Editing a nanobody against a Lactobacillaceae acylphosphatase

The target is an acylphosphatase from Lactobacillaceae, and the binder is a nanobody. Every structure and effect described here is a computational prediction, and binding has not been measured.

Target sequence: MLNYLILVSGRVQGVGFRYFTWQLAKDAGLMGTVRNLDDGRVEIVAQGPAKALRQFLFSIKAGPSPYAKVTKVQVKEQNLADFSSFEITN

Starting nanobody: EVQLVESGGGLVQPGGSLRLSCAASGRTLSLLVMAWFRQAPGQEREFVAGIILFFGKTLYADSVRGRFTNSRDNSKNTLYLQMNSLRAEDTAVYYCAAARSFDYPPNFGASDFDYWGQGTLVTVSS

Co-folded model of the target and the binder:
């Protein structure tokens, strides 16, 4: 079990990115949150098995469509937290 | 807690080869990046080669591109640096480093690394 803070830069707000992230996390069985930041980035906290997180990160870097453009991904390992679901928060 | 132990340094003639090893132990699943740095006397530590473990992305400093190869044995938690066509300017203490964070696209600065080995000396001299 690992926990990643993931900051995604690019054309990632207003393009369905949080919904894409939520669906991807749910399908992978990951817990955590996704939200838009005031500086234009998307923040993701994702918690789960290392293999699921690796596949999740690969998909996040690729992005949901040609209209969403991921230009930078920053990842940091964090301490485990108590989550019961994966939620979009604002 | 992660421990890194380098080995394989030594004295070699110009044009020769060496293979460095870095054995990682402890909480290695938390690692996202592993890299080699080097430091010659009186100089700052310099990036040599690095790998983002999840993406398999390997980068090299321009000074070593084409001569050095970075590789990893996942079954042994070991990072290797194959150094070919060695030159006098490659003389340095070589350090293994690891991090629990990364940027993509990568920019491997020494301040971004959480764990460091003790170093292994490589001397290239005729």
């Amino acid at each position: 079990m690992l926990n990643y803070l993931i900051l995604v830069s690019g054309r990632v707000q207003g393009v369905g990115f949080r919904y894409f992230t939520w669906q991807l996390a749910k399908d992978a069985g990951l817990m955590g949150t996704v939200r838009n930041l005031d500086d234009g980035r998307v923040e993701i906290v994702a918690q789960g098995p290392a293999k699921a997180l690796r596949q999740f990160l690969f998909s996040i870097k690729a992005g949901p469509s040609p209209y969403a453009k991921v230009t930078k991904v920053q990842v940091k390992e964090q301490n485990l937290a108590d989550f019961s679901s994966f939620e979009i928060t604002n | 807690e992660v421990q890194l132990v380098e080995s394989g340094g030594g004295l070699v003639q110009p044009g020769g080869s060496l293979r460095l090893s870095c054995a990682a132990s402890g909480r290695t699943l938390s690692l996202l990046v592993m890299a080699w740095f080097r430091q010659a006397p009186g100089q700052e530590r310099e990036f040599v080669a690095g790998i983002i473990l999840f993406f398999g992305k390997t980068l090299y400093a321009d000074s070593v591109r084409g001569r050095f190869t970075n590789s990893r044995d996942n079954s042994k938690n070991t990072l290797y640096l194959q150094m070919n066509s060695l030159r006098a300017e490659d003389t340095a203490v070589y350090y293994c480093a690891a991090a629990r964070s990364f940027d993509y696209p990568p920019n491997f600065g020494a301040s971004d690394f959480d764990y460091w080995g003790q170093g292994t000396l490589v001397t290239v001299s005729s």

Numbering is sequential along each chain rather than by an antibody scheme. The nanobody's CDR3 runs alongside a target strand, with backbone hydrogen bonds from R100 to target E77, F102 to V75, and Y104 to V73. Binder R100 and D103 form salt bridges with target E77 and K72, while S101, F102 and Y104 rest against K76, V75 and K61, respectively.

In CDR2, F54 contacts target Y4, R54 and L57, and F55 lies on the target helix at L57, F58 and K61. In CDR1, L32 meets target Y4 and V75, S30 touches E77, and R27 pairs with E77's charge. Each step modifies the parent sequence, the best design so far, and is compared with it.

Step 1, F55->I in CDR2, is computed to be unfavorable. Phenylalanine spans target L57, F58 and K61, whereas isoleucine reaches only F58, suggesting that this helix surface needs a broad side chain. Binder L31 gains a backbone hydrogen bond to target R54, but binder R72 approaches that same positive residue, and R100 loses its backbone bond to target E77. F55 stays.

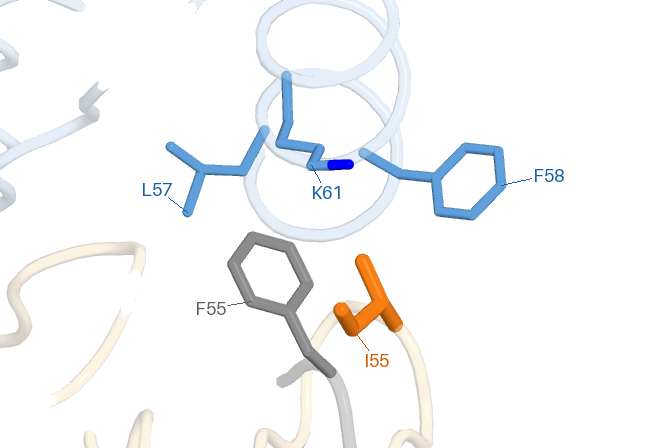
F55->I beside target L57, F58 and K61, with the old side chain gray, the new one orange and target residues blue. Here and below, any dashes link polar atoms that lie close in one sampled model; some don't hold up in repeat predictions, and the text doesn't count them.

Step 2 makes the neighboring replacement F54->L, which is computed to be favorable. Leucine keeps the contact with target Y4, gives up the ring's packing against R54 and L57, and forms a backbone hydrogen bond to target R54. Binder L32 also reaches target K76. The smaller hydrophobic group may let the loop settle more comfortably. L54 enters the parent sequence.

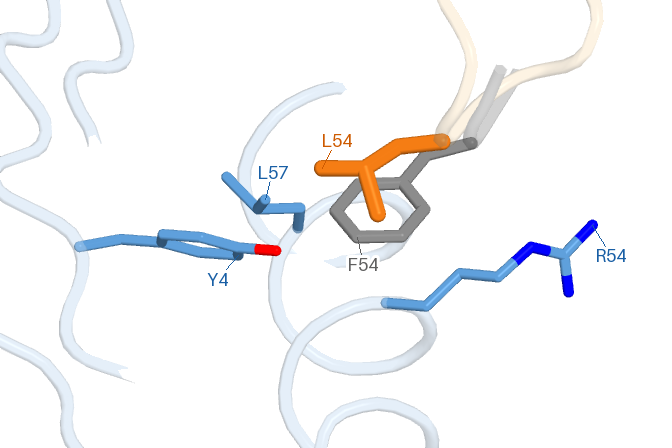
F54->L with target Y4, R54 and L57.

In step 3, S101->T in CDR3 is computed to be strongly unfavorable. Both residues touch target K76, but binder L32 loses that lysine and L54 trades target Y4 for L57. Threonine's extra methyl group may crowd the strand pairing, though the contacts hardly explain so large an effect. Serine is kept.

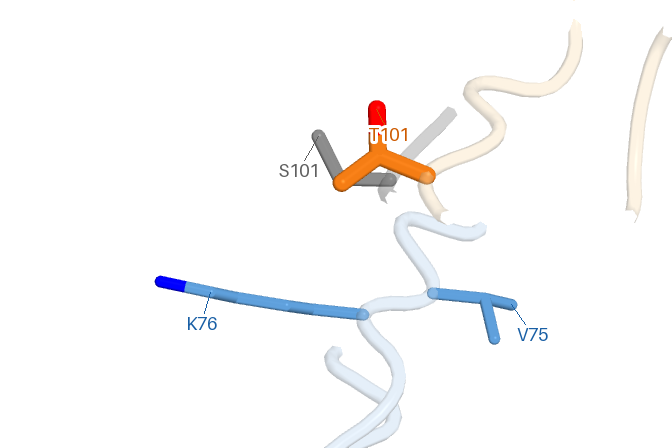
S101->T with target V75 and K76.

Step 4 is D103->F in CDR3, and the computed effect is strongly unfavorable. Aspartate packs against target K72 and pairs with its charge; phenylalanine lies against Q74 instead. Binder S30, L32 and L54 also lose contact with target E77, K76 and Y4, respectively. A ring on polar glutamine seems a poor exchange for a salt bridge, and the replacement is dropped.

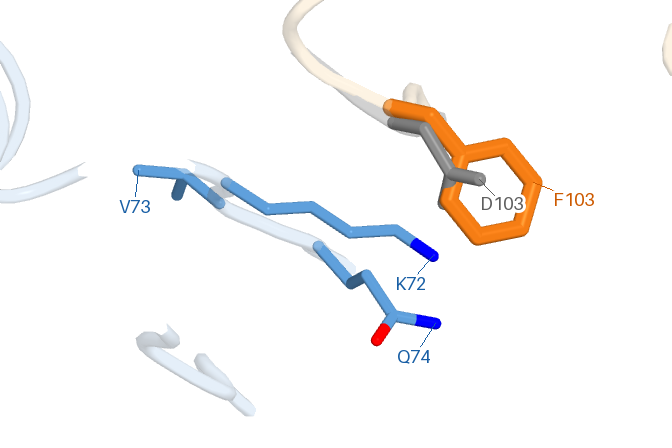
D103->F with target K72, V73 and Q74.

Step 5 returns to F55->I, now alongside L54, and it is again computed to be unfavorable. Isoleucine holds target F58 but loses L57 and K61. With no other contacts changing, reduced coverage of the helix is the likely cause. F55 remains.

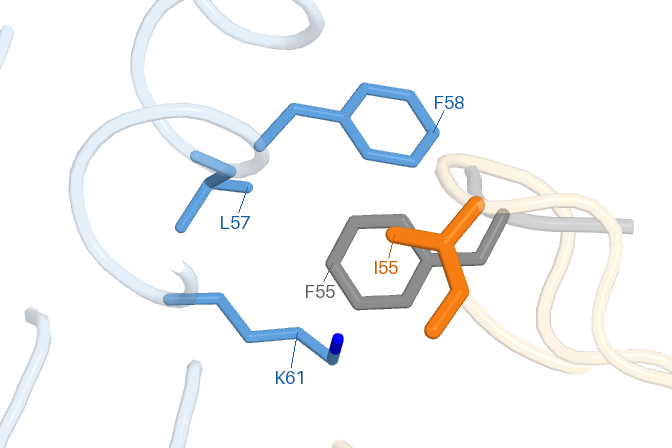
F55->I with target L57, F58 and K61.

For step 6, L54->Y/Y104->I, the computed outcome is highly unfavorable. In the parent sequence, L54 engages target Y4 and R54, and Y104 engages K61 and V73. The variant cannot be placed reliably on the target, so its contacts are unknown. Added bulk in CDR2, loss of the CDR3 ring, or both could be responsible. Neither replacement is kept.

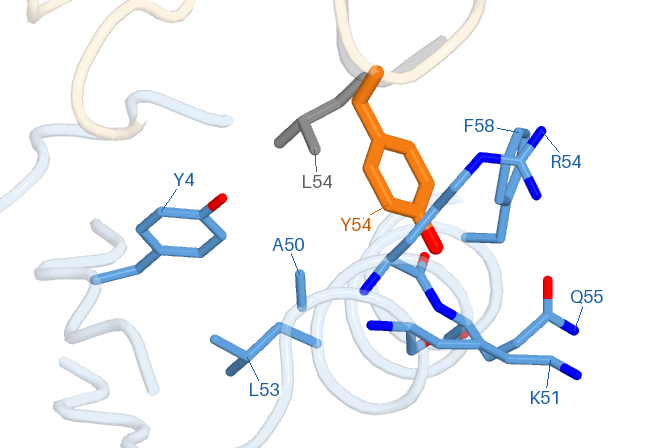
L54->Y laid onto the parent's pose, with target Y4, A50, K51, L53, R54, Q55 and F58.

D103->N, step 7, is computed to be unfavorable. Asparagine is about the size of aspartate but neutral, and it leaves target K72 and only grazes V73 and Q74. Binder L54 again moves from target Y4 to L57, and L32 loses K76. Together with the phenylalanine result, this points to the negative charge as the useful feature. D103 stays.

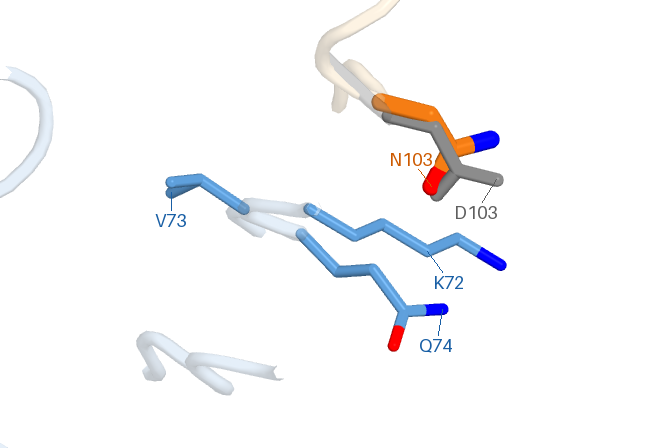
D103->N with target K72, V73 and Q74.

Step 8 introduces Y104->G at the end of the paired CDR3 stretch and is computed to be very unfavorable. No dependable binding position emerges. Glycine could still offer a backbone bond to target V73, but it has no side chain to lay against K61 and may loosen the loop. Tyrosine is retained.

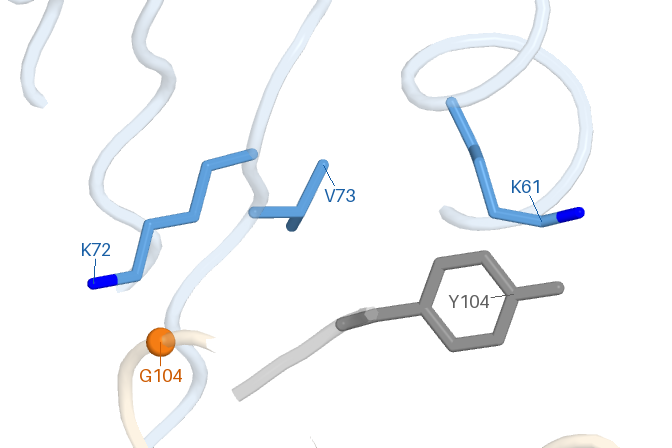
Y104->G laid onto the parent's pose, with target K61, K72 and V73.

In step 9, the CDR3 replacement F102->V is computed to be unfavorable. The backbone hydrogen bond to target V75 survives, but the side-chain packing on it disappears. Binder L54 gains contact with target L57 and V75, apparently without making up for the missing ring. The parent sequence keeps F102.

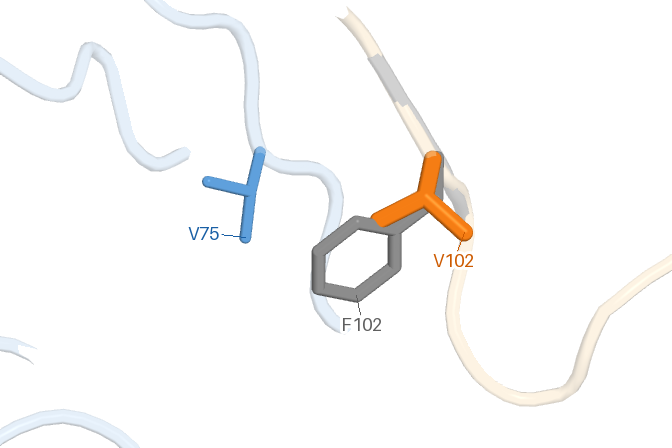
F102->V with target V75.

Step 10 brings L32->M into CDR1, with a strongly unfavorable computed result. Methionine keeps target Y4 and V75 but contacts E77 instead of K76. Binder S30 loses its contact with E77, R100 loses a hydrogen bond to that residue's backbone, and L54 leaves target Y4. The longer, flexible chain may disturb its neighbors where compact leucine fits. L32 stays.

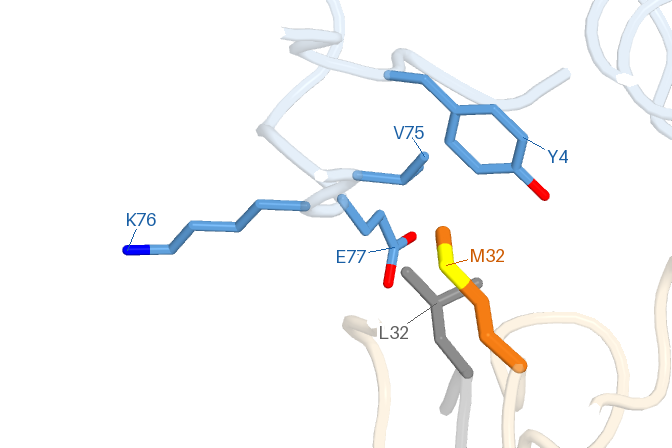
L32->M with target Y4, V75, K76 and E77.

Step 11, S30->K in CDR1, is computed to be favorable. Serine only touches target E77, while lysine both packs against it and forms a salt bridge. Binder R27 gives up its own bridge to E77, R100 loses a hydrogen bond to the E77 backbone, and L32 loses target K76. Position 30 may simply be a better place from which to present a positive charge. K30 is carried forward.

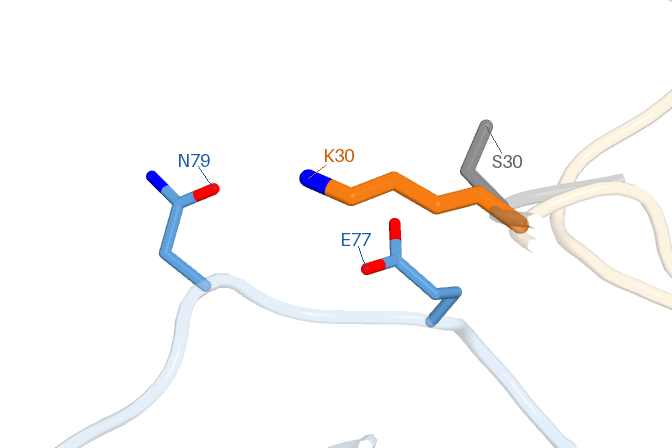
S30->K with target E77 and N79.

At step 12, Y104->Q is computed to be strongly unfavorable. Glutamine preserves both the packing on target K61 and the backbone bond to V73, and binder P105 gains contact with target K72. These contacts do not explain the result. A rigid ring may cover the lysine's hydrocarbon chain, or support CDR3, better than a flexible amide. Y104 remains.

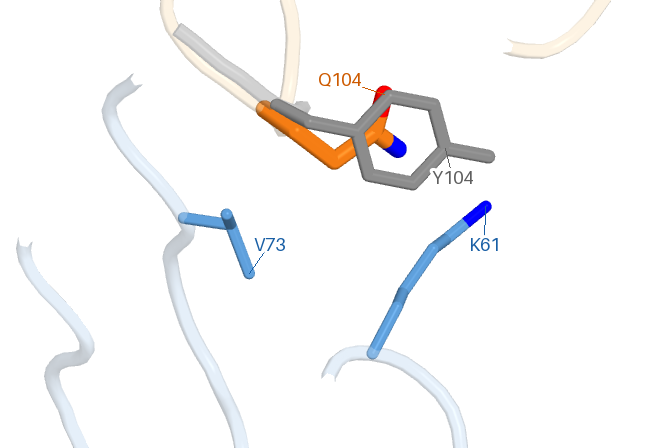
Y104->Q with target K61 and V73.

Step 13 combines L29->D/A99->G, and the pair is computed to be favorable. Position 29 in CDR1 only brushes target L2 before and after, and position 99 in CDR3 has no persistent target contact either way. The benefit could come from loop conformation, but the contacts do not account for it, and neither replacement can be credited alone. Both join the parent sequence.

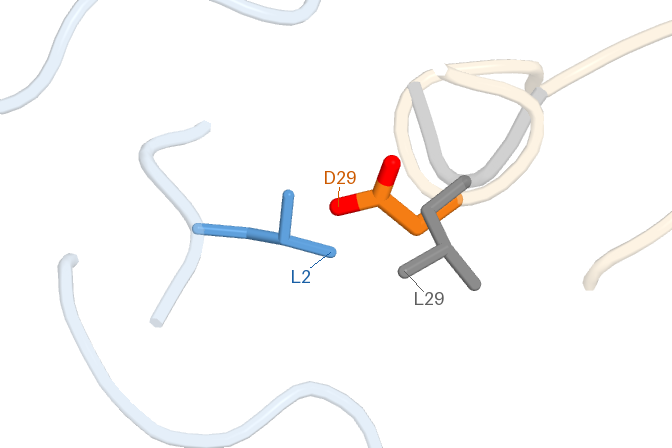
L29->D with target L2.

Step 14, L31->V in CDR1, is computed to be roughly neutral. Neither side chain stays in contact with the target, which fits the tolerance for a shorter hydrophobic group. L31 is kept.

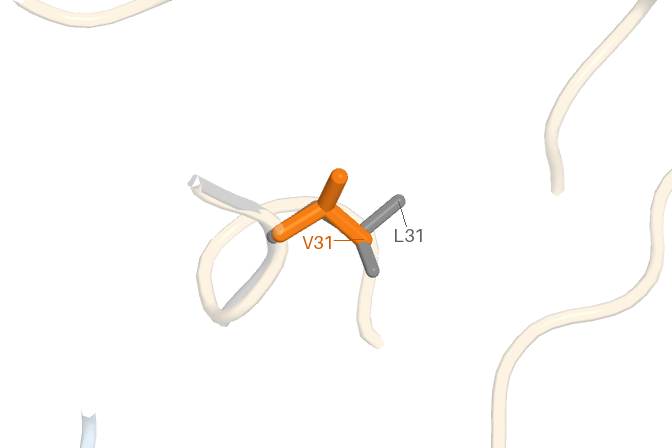
L31->V, with no target residue near enough to draw.

Y104->V in step 15 is computed to be highly unfavorable. Valine has no lasting target contact, losing both K61 and V73, and the nanobody shifts position. Binder L32 leaves target V75, F55 leaves K61, and L54 loses its hydrogen bond to target R54. As glycine and glutamine also suggest, the tyrosine seems to help anchor the interface, and it stays.

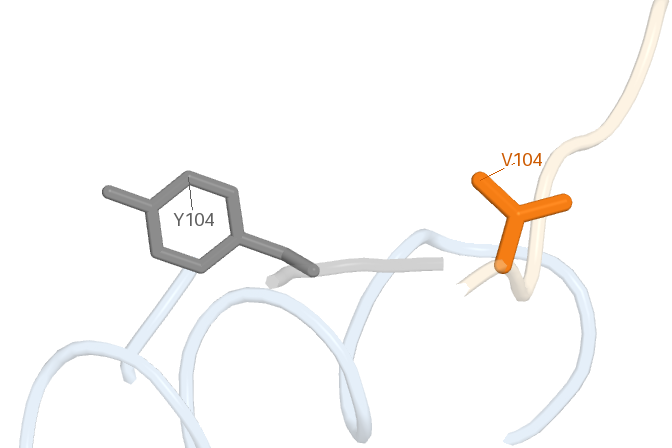
Y104->V with the old binder laid onto the new pose and no target residue near enough to draw.

For step 16, K57->N in CDR2, the computed effect is essentially neutral. Neither residue engages the target consistently, so removing this positive charge appears to matter little. The binder keeps K57.

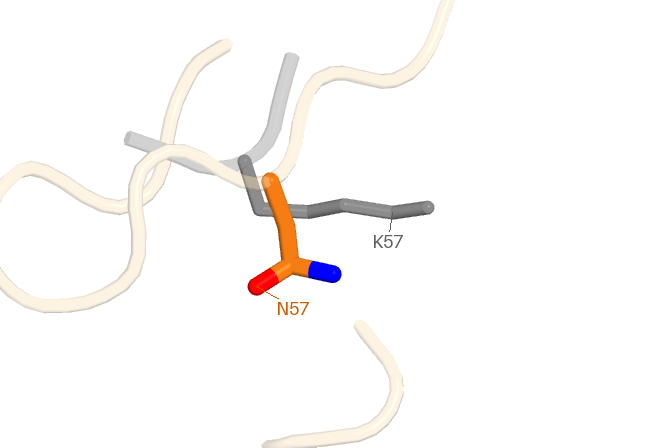
K57->N, with no target residue near enough to draw.

The best design carries L29->D/S30->K/F54->L/A99->G. It is computed to be far more favorable than the start, with a confidently predicted interface in which binder L32 again touches target K76 and L54 also packs against target R54.

Final nanobody: EVQLVESGGGLVQPGGSLRLSCAASGRTDKLLVMAWFRQAPGQEREFVAGIILLFGKTLYADSVRGRFTNSRDNSKNTLYLQMNSLRAEDTAVYYCAAGRSFDYPPNFGASDFDYWGQGTLVTVSS

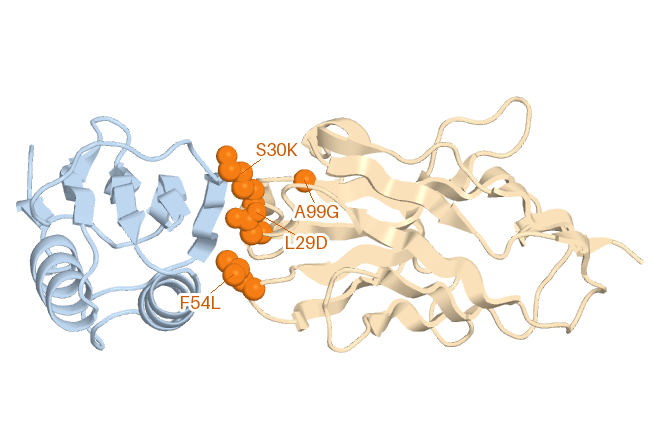
The final complex, with the target pale blue, the binder pale orange and side chains that differ from the start as orange spheres.

The predictions favor a binder whose CDR3 pairs backbone to backbone with target V73, V75 and E77, with complementary charges at both ends: binder D103 for target K72, and binder K30 and R100 for target E77. They favor aromatic rings at binder 55 over target L57, F58 and K61, at 102 against V75, and at 104 against K61. Leucines at binder 32 and 54 suit the area around target Y4, and a small serine at 101 suits the spot beside K76. D29 and G99 are supported only as a pair, while binder positions 31 and 57 tolerate the replacements tried. The predictions argue against replacing those three rings with smaller side chains, removing the charge at 103, branching at 101, or lengthening 32 to methionine.